Tuning a nanobody against holo-[acyl-carrier-protein] synthase

This site on holo-[acyl-carrier-protein] synthase from Gammaproteobacteria posed a problem of mixed chemistry. Its strands and flanking helices placed greasy side chains among acids, bases and backbone groups, so a binder had to cover nonpolar surface without leaving buried polar atoms unpaired.

The target sequence was: MRILGIGTDLASIPRMAGLLERHGERLARRILHPVEWPGYHSSAAPAAFLARRFAAKEAASKALGVGVGAHMRFMDVGVDHDARGRPLLVFSGRAAETAGRLGVKESHISITDDRDYALAFVILQG

The starting binder, a nanobody of 126 residues, was: EVQLVESGGGLVQAGGSLRLFCAASGFTYPSLHDAWLRQAPGKRREWVADINKDGYTYYADSVKDRFTISRDNAKNTVSLQMNSLKPEDTAIYFCARQVFVGRGGGKSSGSQKIYWGQGTQVTVSS

This is the structural model for those sequences.
């Protein structure tokens, strides 16, 4: 297997908090994949939640080699979790089409946050 | 050996219905996320529908309210019920499955594999 792409992104939690205050649920609807809504609604820290998911989707889009917009929407990439709570990428919509075209067979994600920032790192292999 | 095998394709009149099946065998990990995609002659592969491990579903706008994705965990199959079929629905239909592979890291990291089926032909005549 070969590396098809690598992506990383760093997102500001305070900036996300400001955006969430200004735009409310409209922001979450543009960022979140359907699988992420239950976690968002139950989160005690919605800005941090959104920042982690935004970073994950930006990292995924960079790894796929596409820009967000005409080729992929944020809601086309989701972060789900296994039974042990480990994050896993879900590809829908144009992200699924692109992953199929590129021959993606494995994906790896790491997500963390510290104080004011969330970071995500994605490797795609095929 | 891990396999996804689609079935249920065929020729149907416009306005008719068809049910596709995706049989999964040889998987040692539970499904995280299953999808249907399709490819019409001379066109790019197009995403159709998703179902995640918790039963949440998501559809492309072009098939919403006409197609229903479902999963039977006991039979290890994913289905796509297609109603009100149109000639534009003519395509090879593929299923895809993402599974957790249990690699490394703590709760901040995860890895998954994506498997693709071989496809089944659906032809909708006017």

All structures and effects on binding described here were computed predictions rather than measurements. Numbering runs sequentially along each chain and follows no antibody scheme. Each variant carried one mutation and was compared with the parent, meaning the best design up to that point.

The first mutation, Q112A, shortened a residue in CDR3, the binder's third binding loop. The glutamine had rested against target L88, L89 and S107 and formed hydrogen bonds with S107 and the L89 backbone. Q112A was predicted to make the nanobody a tighter binder than the parent, and it was carried forward. Alanine kept the backbone-to-backbone hydrogen bond with target S107, while binder I114 gained contact with target V104. The glutamine's hydrogen bonds may not have repaid the cost of fitting a long polar side chain there.

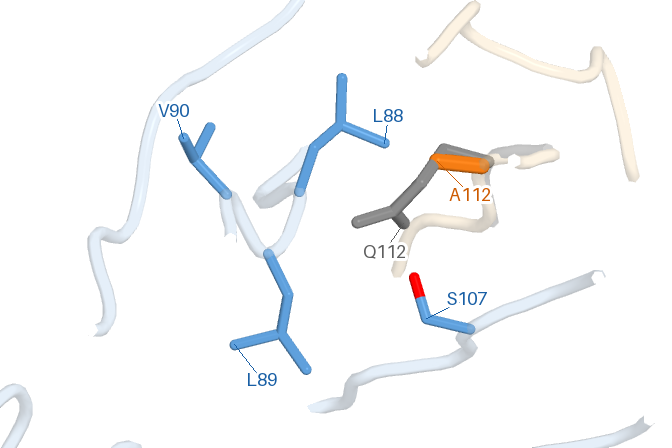
Q112A is shown with target L88, L89, V90 and S107, with the old side chain in gray, the new one in orange and target residues in blue. In every panel, a dashed line is a polar contact in that particular model; some don't hold up in repeat predictions, and the text doesn't count them.

H33Y replaced a CDR1 histidine that lay against target V90. Taken on its own, it appeared neutral for predicted binding, and the parent stayed. Tyrosine still met target V90 and added packing and a hydrogen bond with the target's own H33. However, binder Q98 and W116 lost hydrogen bonds to the backbone of target L89 and V104, respectively, so gains and losses may have cancelled.

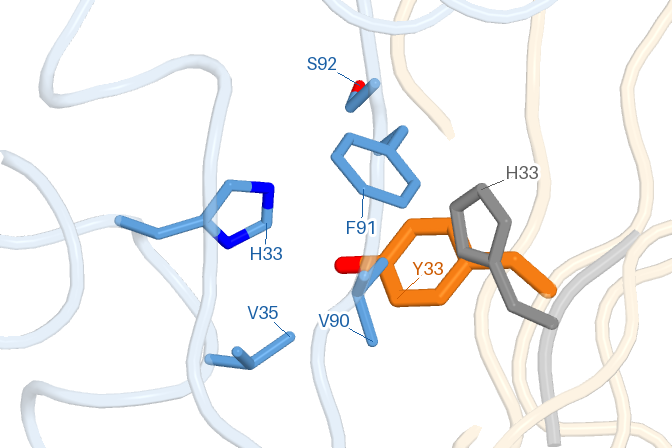
Binder mutation H33Y is shown with target H33, V35, V90, F91 and S92.

In CDR2, K53H changed a lysine that formed a salt bridge with target D80. With it, the nanobody ranked alongside the parent in predicted binding, so lysine was retained. Histidine formed a hydrogen bond with the same aspartate, suggesting that a polar partner could serve about as well as a full positive charge.

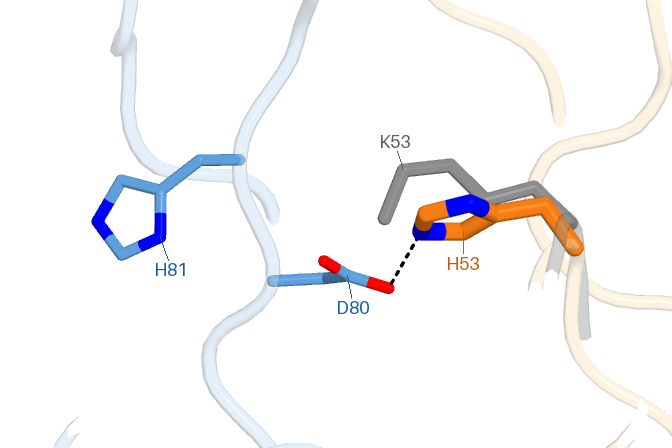
K53H is shown beside target D80 and H81.

G110M added a side chain to a CDR3 glycine whose backbone was hydrogen-bonded to the backbone of target P87 and I109. What it produced was much weaker predicted binding, and it was dropped. Methionine lay against target D82, R86, P87 and L88, but the backbone pairing was gone, as were the hydrogen bonds from binder Q98 to target F91 and from binder R103 to target R86. Making room for the side chain probably pushed the two backbones apart.

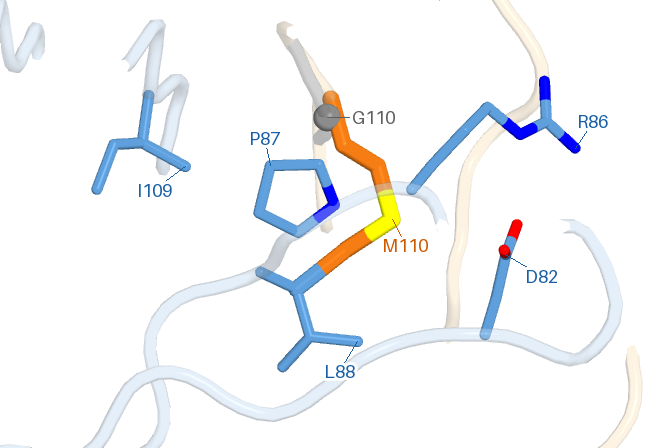
G110M is shown among target D82, R86, P87, L88 and I109.

D50S removed the charge from a CDR2 residue that was hydrogen-bonded to target S92. Applied to the parent, it was computed to be binding-neutral and was not kept. Serine hardly reached target S92, but binder Y58 gained packing and a hydrogen bond with target H33, which may have made up the difference.

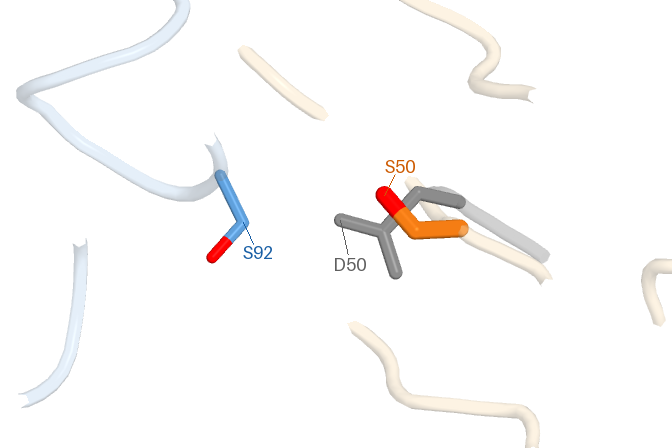
D50S is shown next to target S92.

D50R exchanged that same aspartate, the partner of target S92, for a long, positively charged residue. Judged against the parent, this variant's modelled hold was far looser, and aspartate stayed. Arginine touched target S92 and formed a hydrogen bond with target H33, while binder R103 lost its backbone hydrogen bond to target R86. These contacts did not readily explain so large a drop. Since serine had been tolerated, arginine's bulk or charge was a likelier cause than loss of the acid.

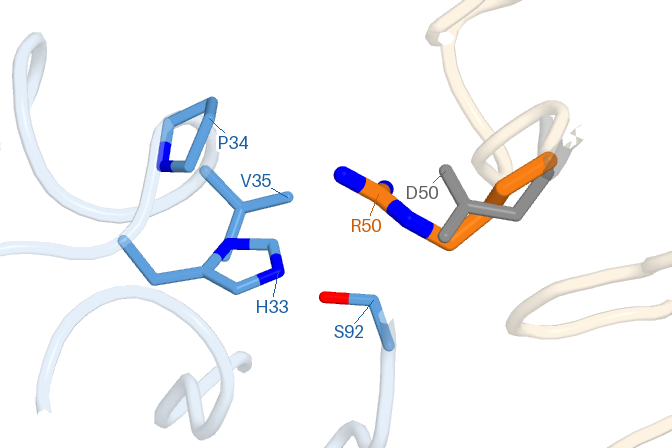
D50R is shown with target H33, P34, V35 and S92.

Q98F put an aromatic ring in place of a CDR3 glutamine that was hydrogen-bonded to the backbone of target L89 and F91. It was predicted to make the nanobody a far looser binder and was discarded. The variant could not be placed reliably on the target, so its contacts were unknown. A phenylalanine side chain cannot replace those hydrogen bonds, and it may also have crowded the strand.

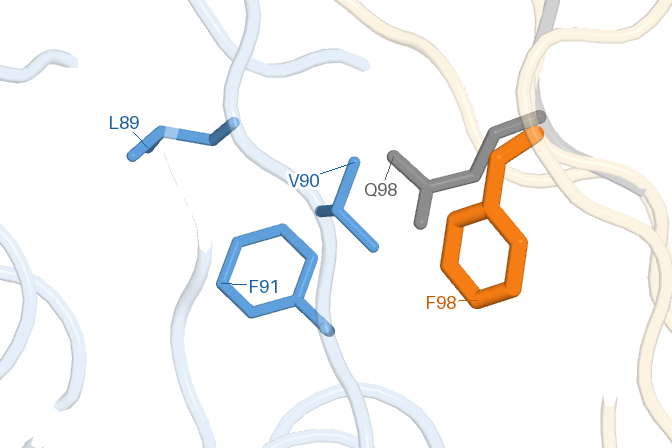
Q98F, overlaid on the parent's pose, is shown with target L89, V90 and F91.

H33L swapped the CDR1 histidine beside target V90 for a branched, nonpolar residue. By itself, it appeared to disfavor binding in the prediction, so histidine remained. Leucine still touched target V90, and binder R44 and D50 gained packing with target R101 and S92, respectively. Meanwhile, binder L37 left target A96 and binder R103 lost its hydrogen bond to target R86. Given the tolerance for tyrosine, this position may prefer a flat ring with a polar group.

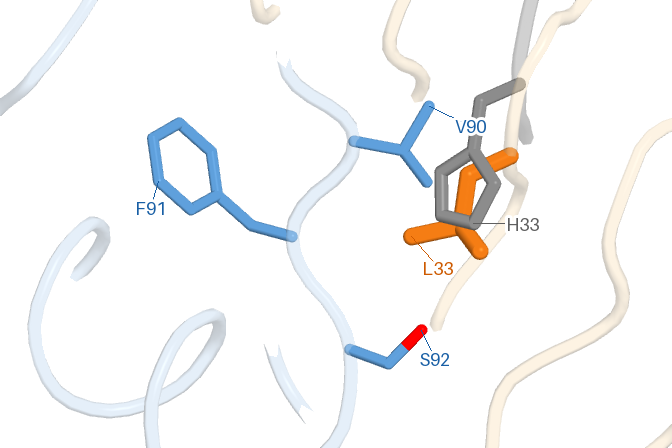
Binder mutation H33L is shown with target V90, F91 and S92.

G110F placed a ring on the CDR3 glycine that paired with target P87 and I109. With it, the nanobody ranked far below the parent in predicted binding, and glycine was kept. No dependable bound structure emerged. As with methionine, the likely trouble was a bulky side chain where the backbones needed to approach closely.

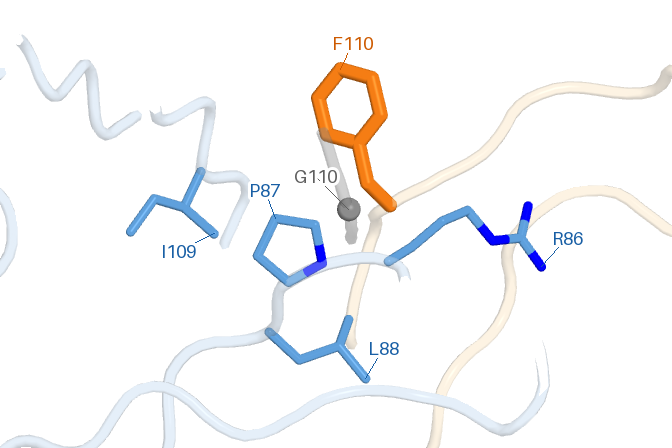
G110F is shown with target R86, P87, L88 and I109.

G102D introduced an acid at another CDR3 glycine, one with no consistent target contact. The predicted result was tighter binding, and this variant became the parent, now carrying Q112A and G102D. Aspartate formed a salt bridge with target R86. That charge pairing apparently outweighed the loss of hydrogen bonds between binder R103 and target R86 and between binder W116 and target V104.

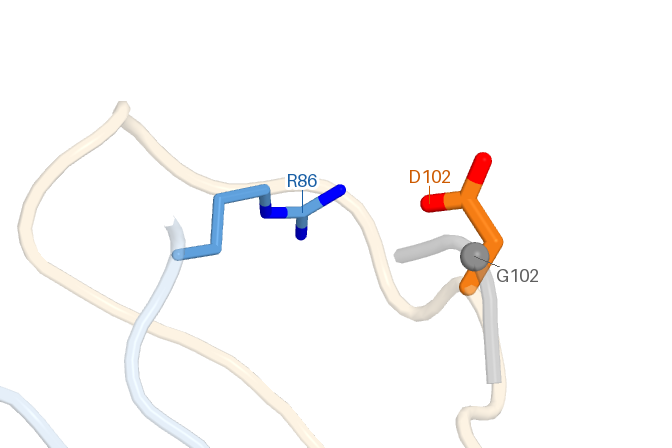
G102D is shown beside target R86.

D102S then replaced the aspartate paired with target R86 with a small, neutral residue. Applied to the parent, it disfavored modelled binding and was set aside. Serine only grazed the arginine, although binder W47 gained contact with target S92. With both glycine and serine ranking below aspartate, negative charge seemed to be the useful property.

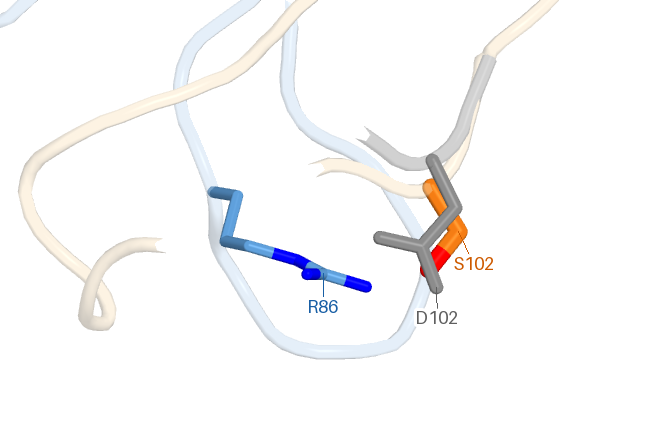
D102S is shown beside target R86.

Y56S removed a CDR2 ring that sat against target P34. Compared with the parent, this variant's predicted hold was firmer, and Y56S joined the mutations carried forward. Serine made little contact with the proline. Elsewhere, binder H33 gained a hydrogen bond to target S92 and binder D50 gained one to the backbone of target G93, while binder L37 and I114 lost packing with target A96 and F91, respectively. Removing the ring may have let neighboring residues settle into better polar contacts.

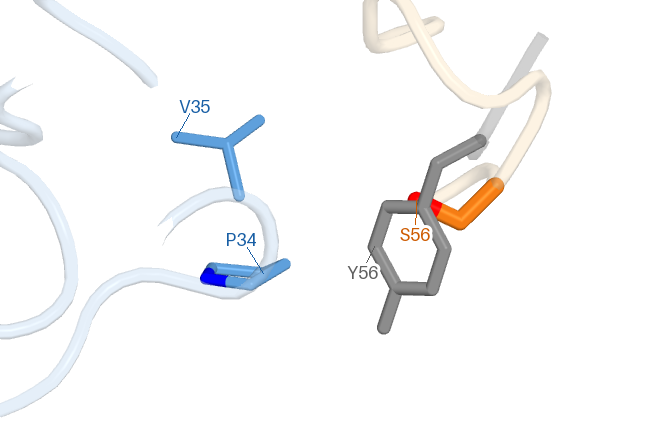
Y56S is shown with target P34 and V35.

S109Y enlarged a CDR3 serine that rested on target S110. It was predicted to leave binding neither tighter nor looser and was not adopted. Tyrosine touched the same target residue, while binder S108 lost its backbone pairing with target I111. The ring seemed to find room but no additional partner.

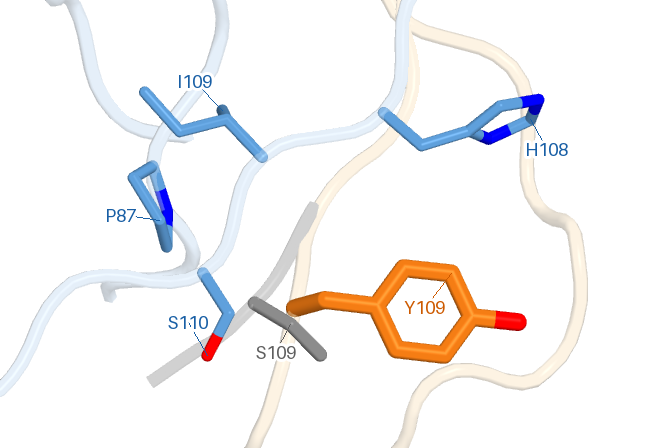
S109Y is shown with target P87, H108, I109 and S110.

Y58N turned another CDR2 tyrosine lying against target P34 into a small amide. Taken alone, it appeared binding-neutral in the computation, and the parent stood. Asparagine scarcely met the proline, binder K53 gained a hydrogen bond to the backbone of target H81, and binder D50 lost its packing against target S92. The ring's contact was probably either minor or offset by these shifts.

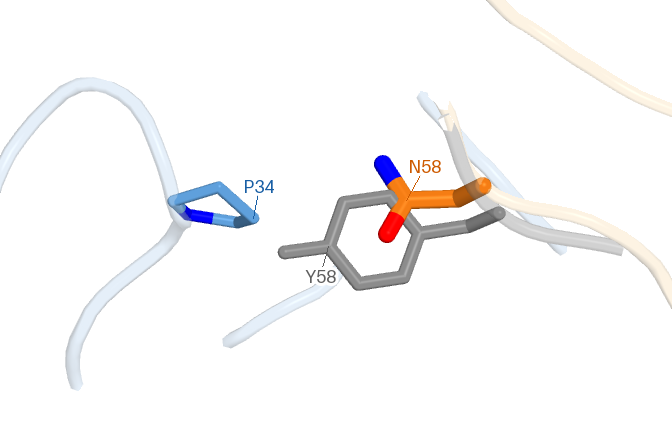
Y58N is shown next to target P34.

D102S was tried again, now in the parent carrying Y56S, where the aspartate still paired with target R86. With it, the nanobody ranked below the parent in predicted binding, and aspartate was retained. Serine again made only marginal contact with the arginine. Binder I114 regained target F91, but binder L32 lost packing with target D80 and V90, and binder Q98 with target V90. A penalty in both backgrounds strengthened the inference that the salt bridge mattered.

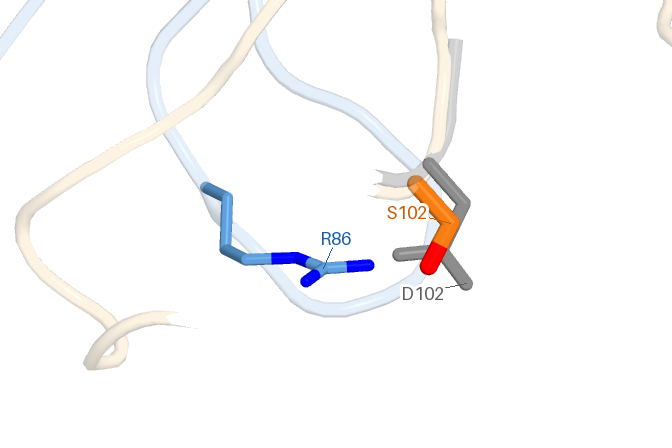
D102S is shown with target R86.

The best design overall combined Y56S, G102D and Q112A, and it ranked far above the starting nanobody in predicted binding, with a confidently modelled interface.

Its sequence was: EVQLVESGGGLVQAGGSLRLFCAASGFTYPSLHDAWLRQAPGKRREWVADINKDGSTYYADSVKDRFTISRDNAKNTVSLQMNSLKPEDTAIYFCARQVFVDRGGGKSSGSAKIYWGQGTQVTVSS

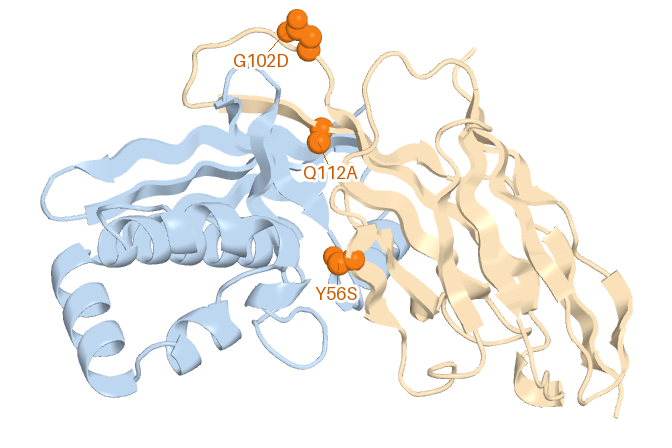
The whole final complex is shown with the target in pale blue, the binder in pale orange and the side chains that differ from the start as orange spheres.

The predictions favored a binder whose CDR3 ran closely along the target's backbone, with binder S108, G110, A112 and I114 pairing with target I111, P87 and I109, S107, and K105, in that order. On the binder, this meant glycine at 110, alanine over glutamine at 112, a glutamine at 98 able to bond to the target backbone, and an acid at 102 facing target R86. Binder L32, W47, F100 and W116 supplied packing, though they were never varied.

In the other binder loops, the predictions favored a polar ring at 33, a short polar residue at 50, a partner for target D80 at 53, and serine over tyrosine at 56. Binder positions 58 and 109 tolerated the size changes tried. The changes to avoid were bulk at 110, phenylalanine at 98 and arginine at 50, followed by leucine at 33 and loss of the negative charge at 102.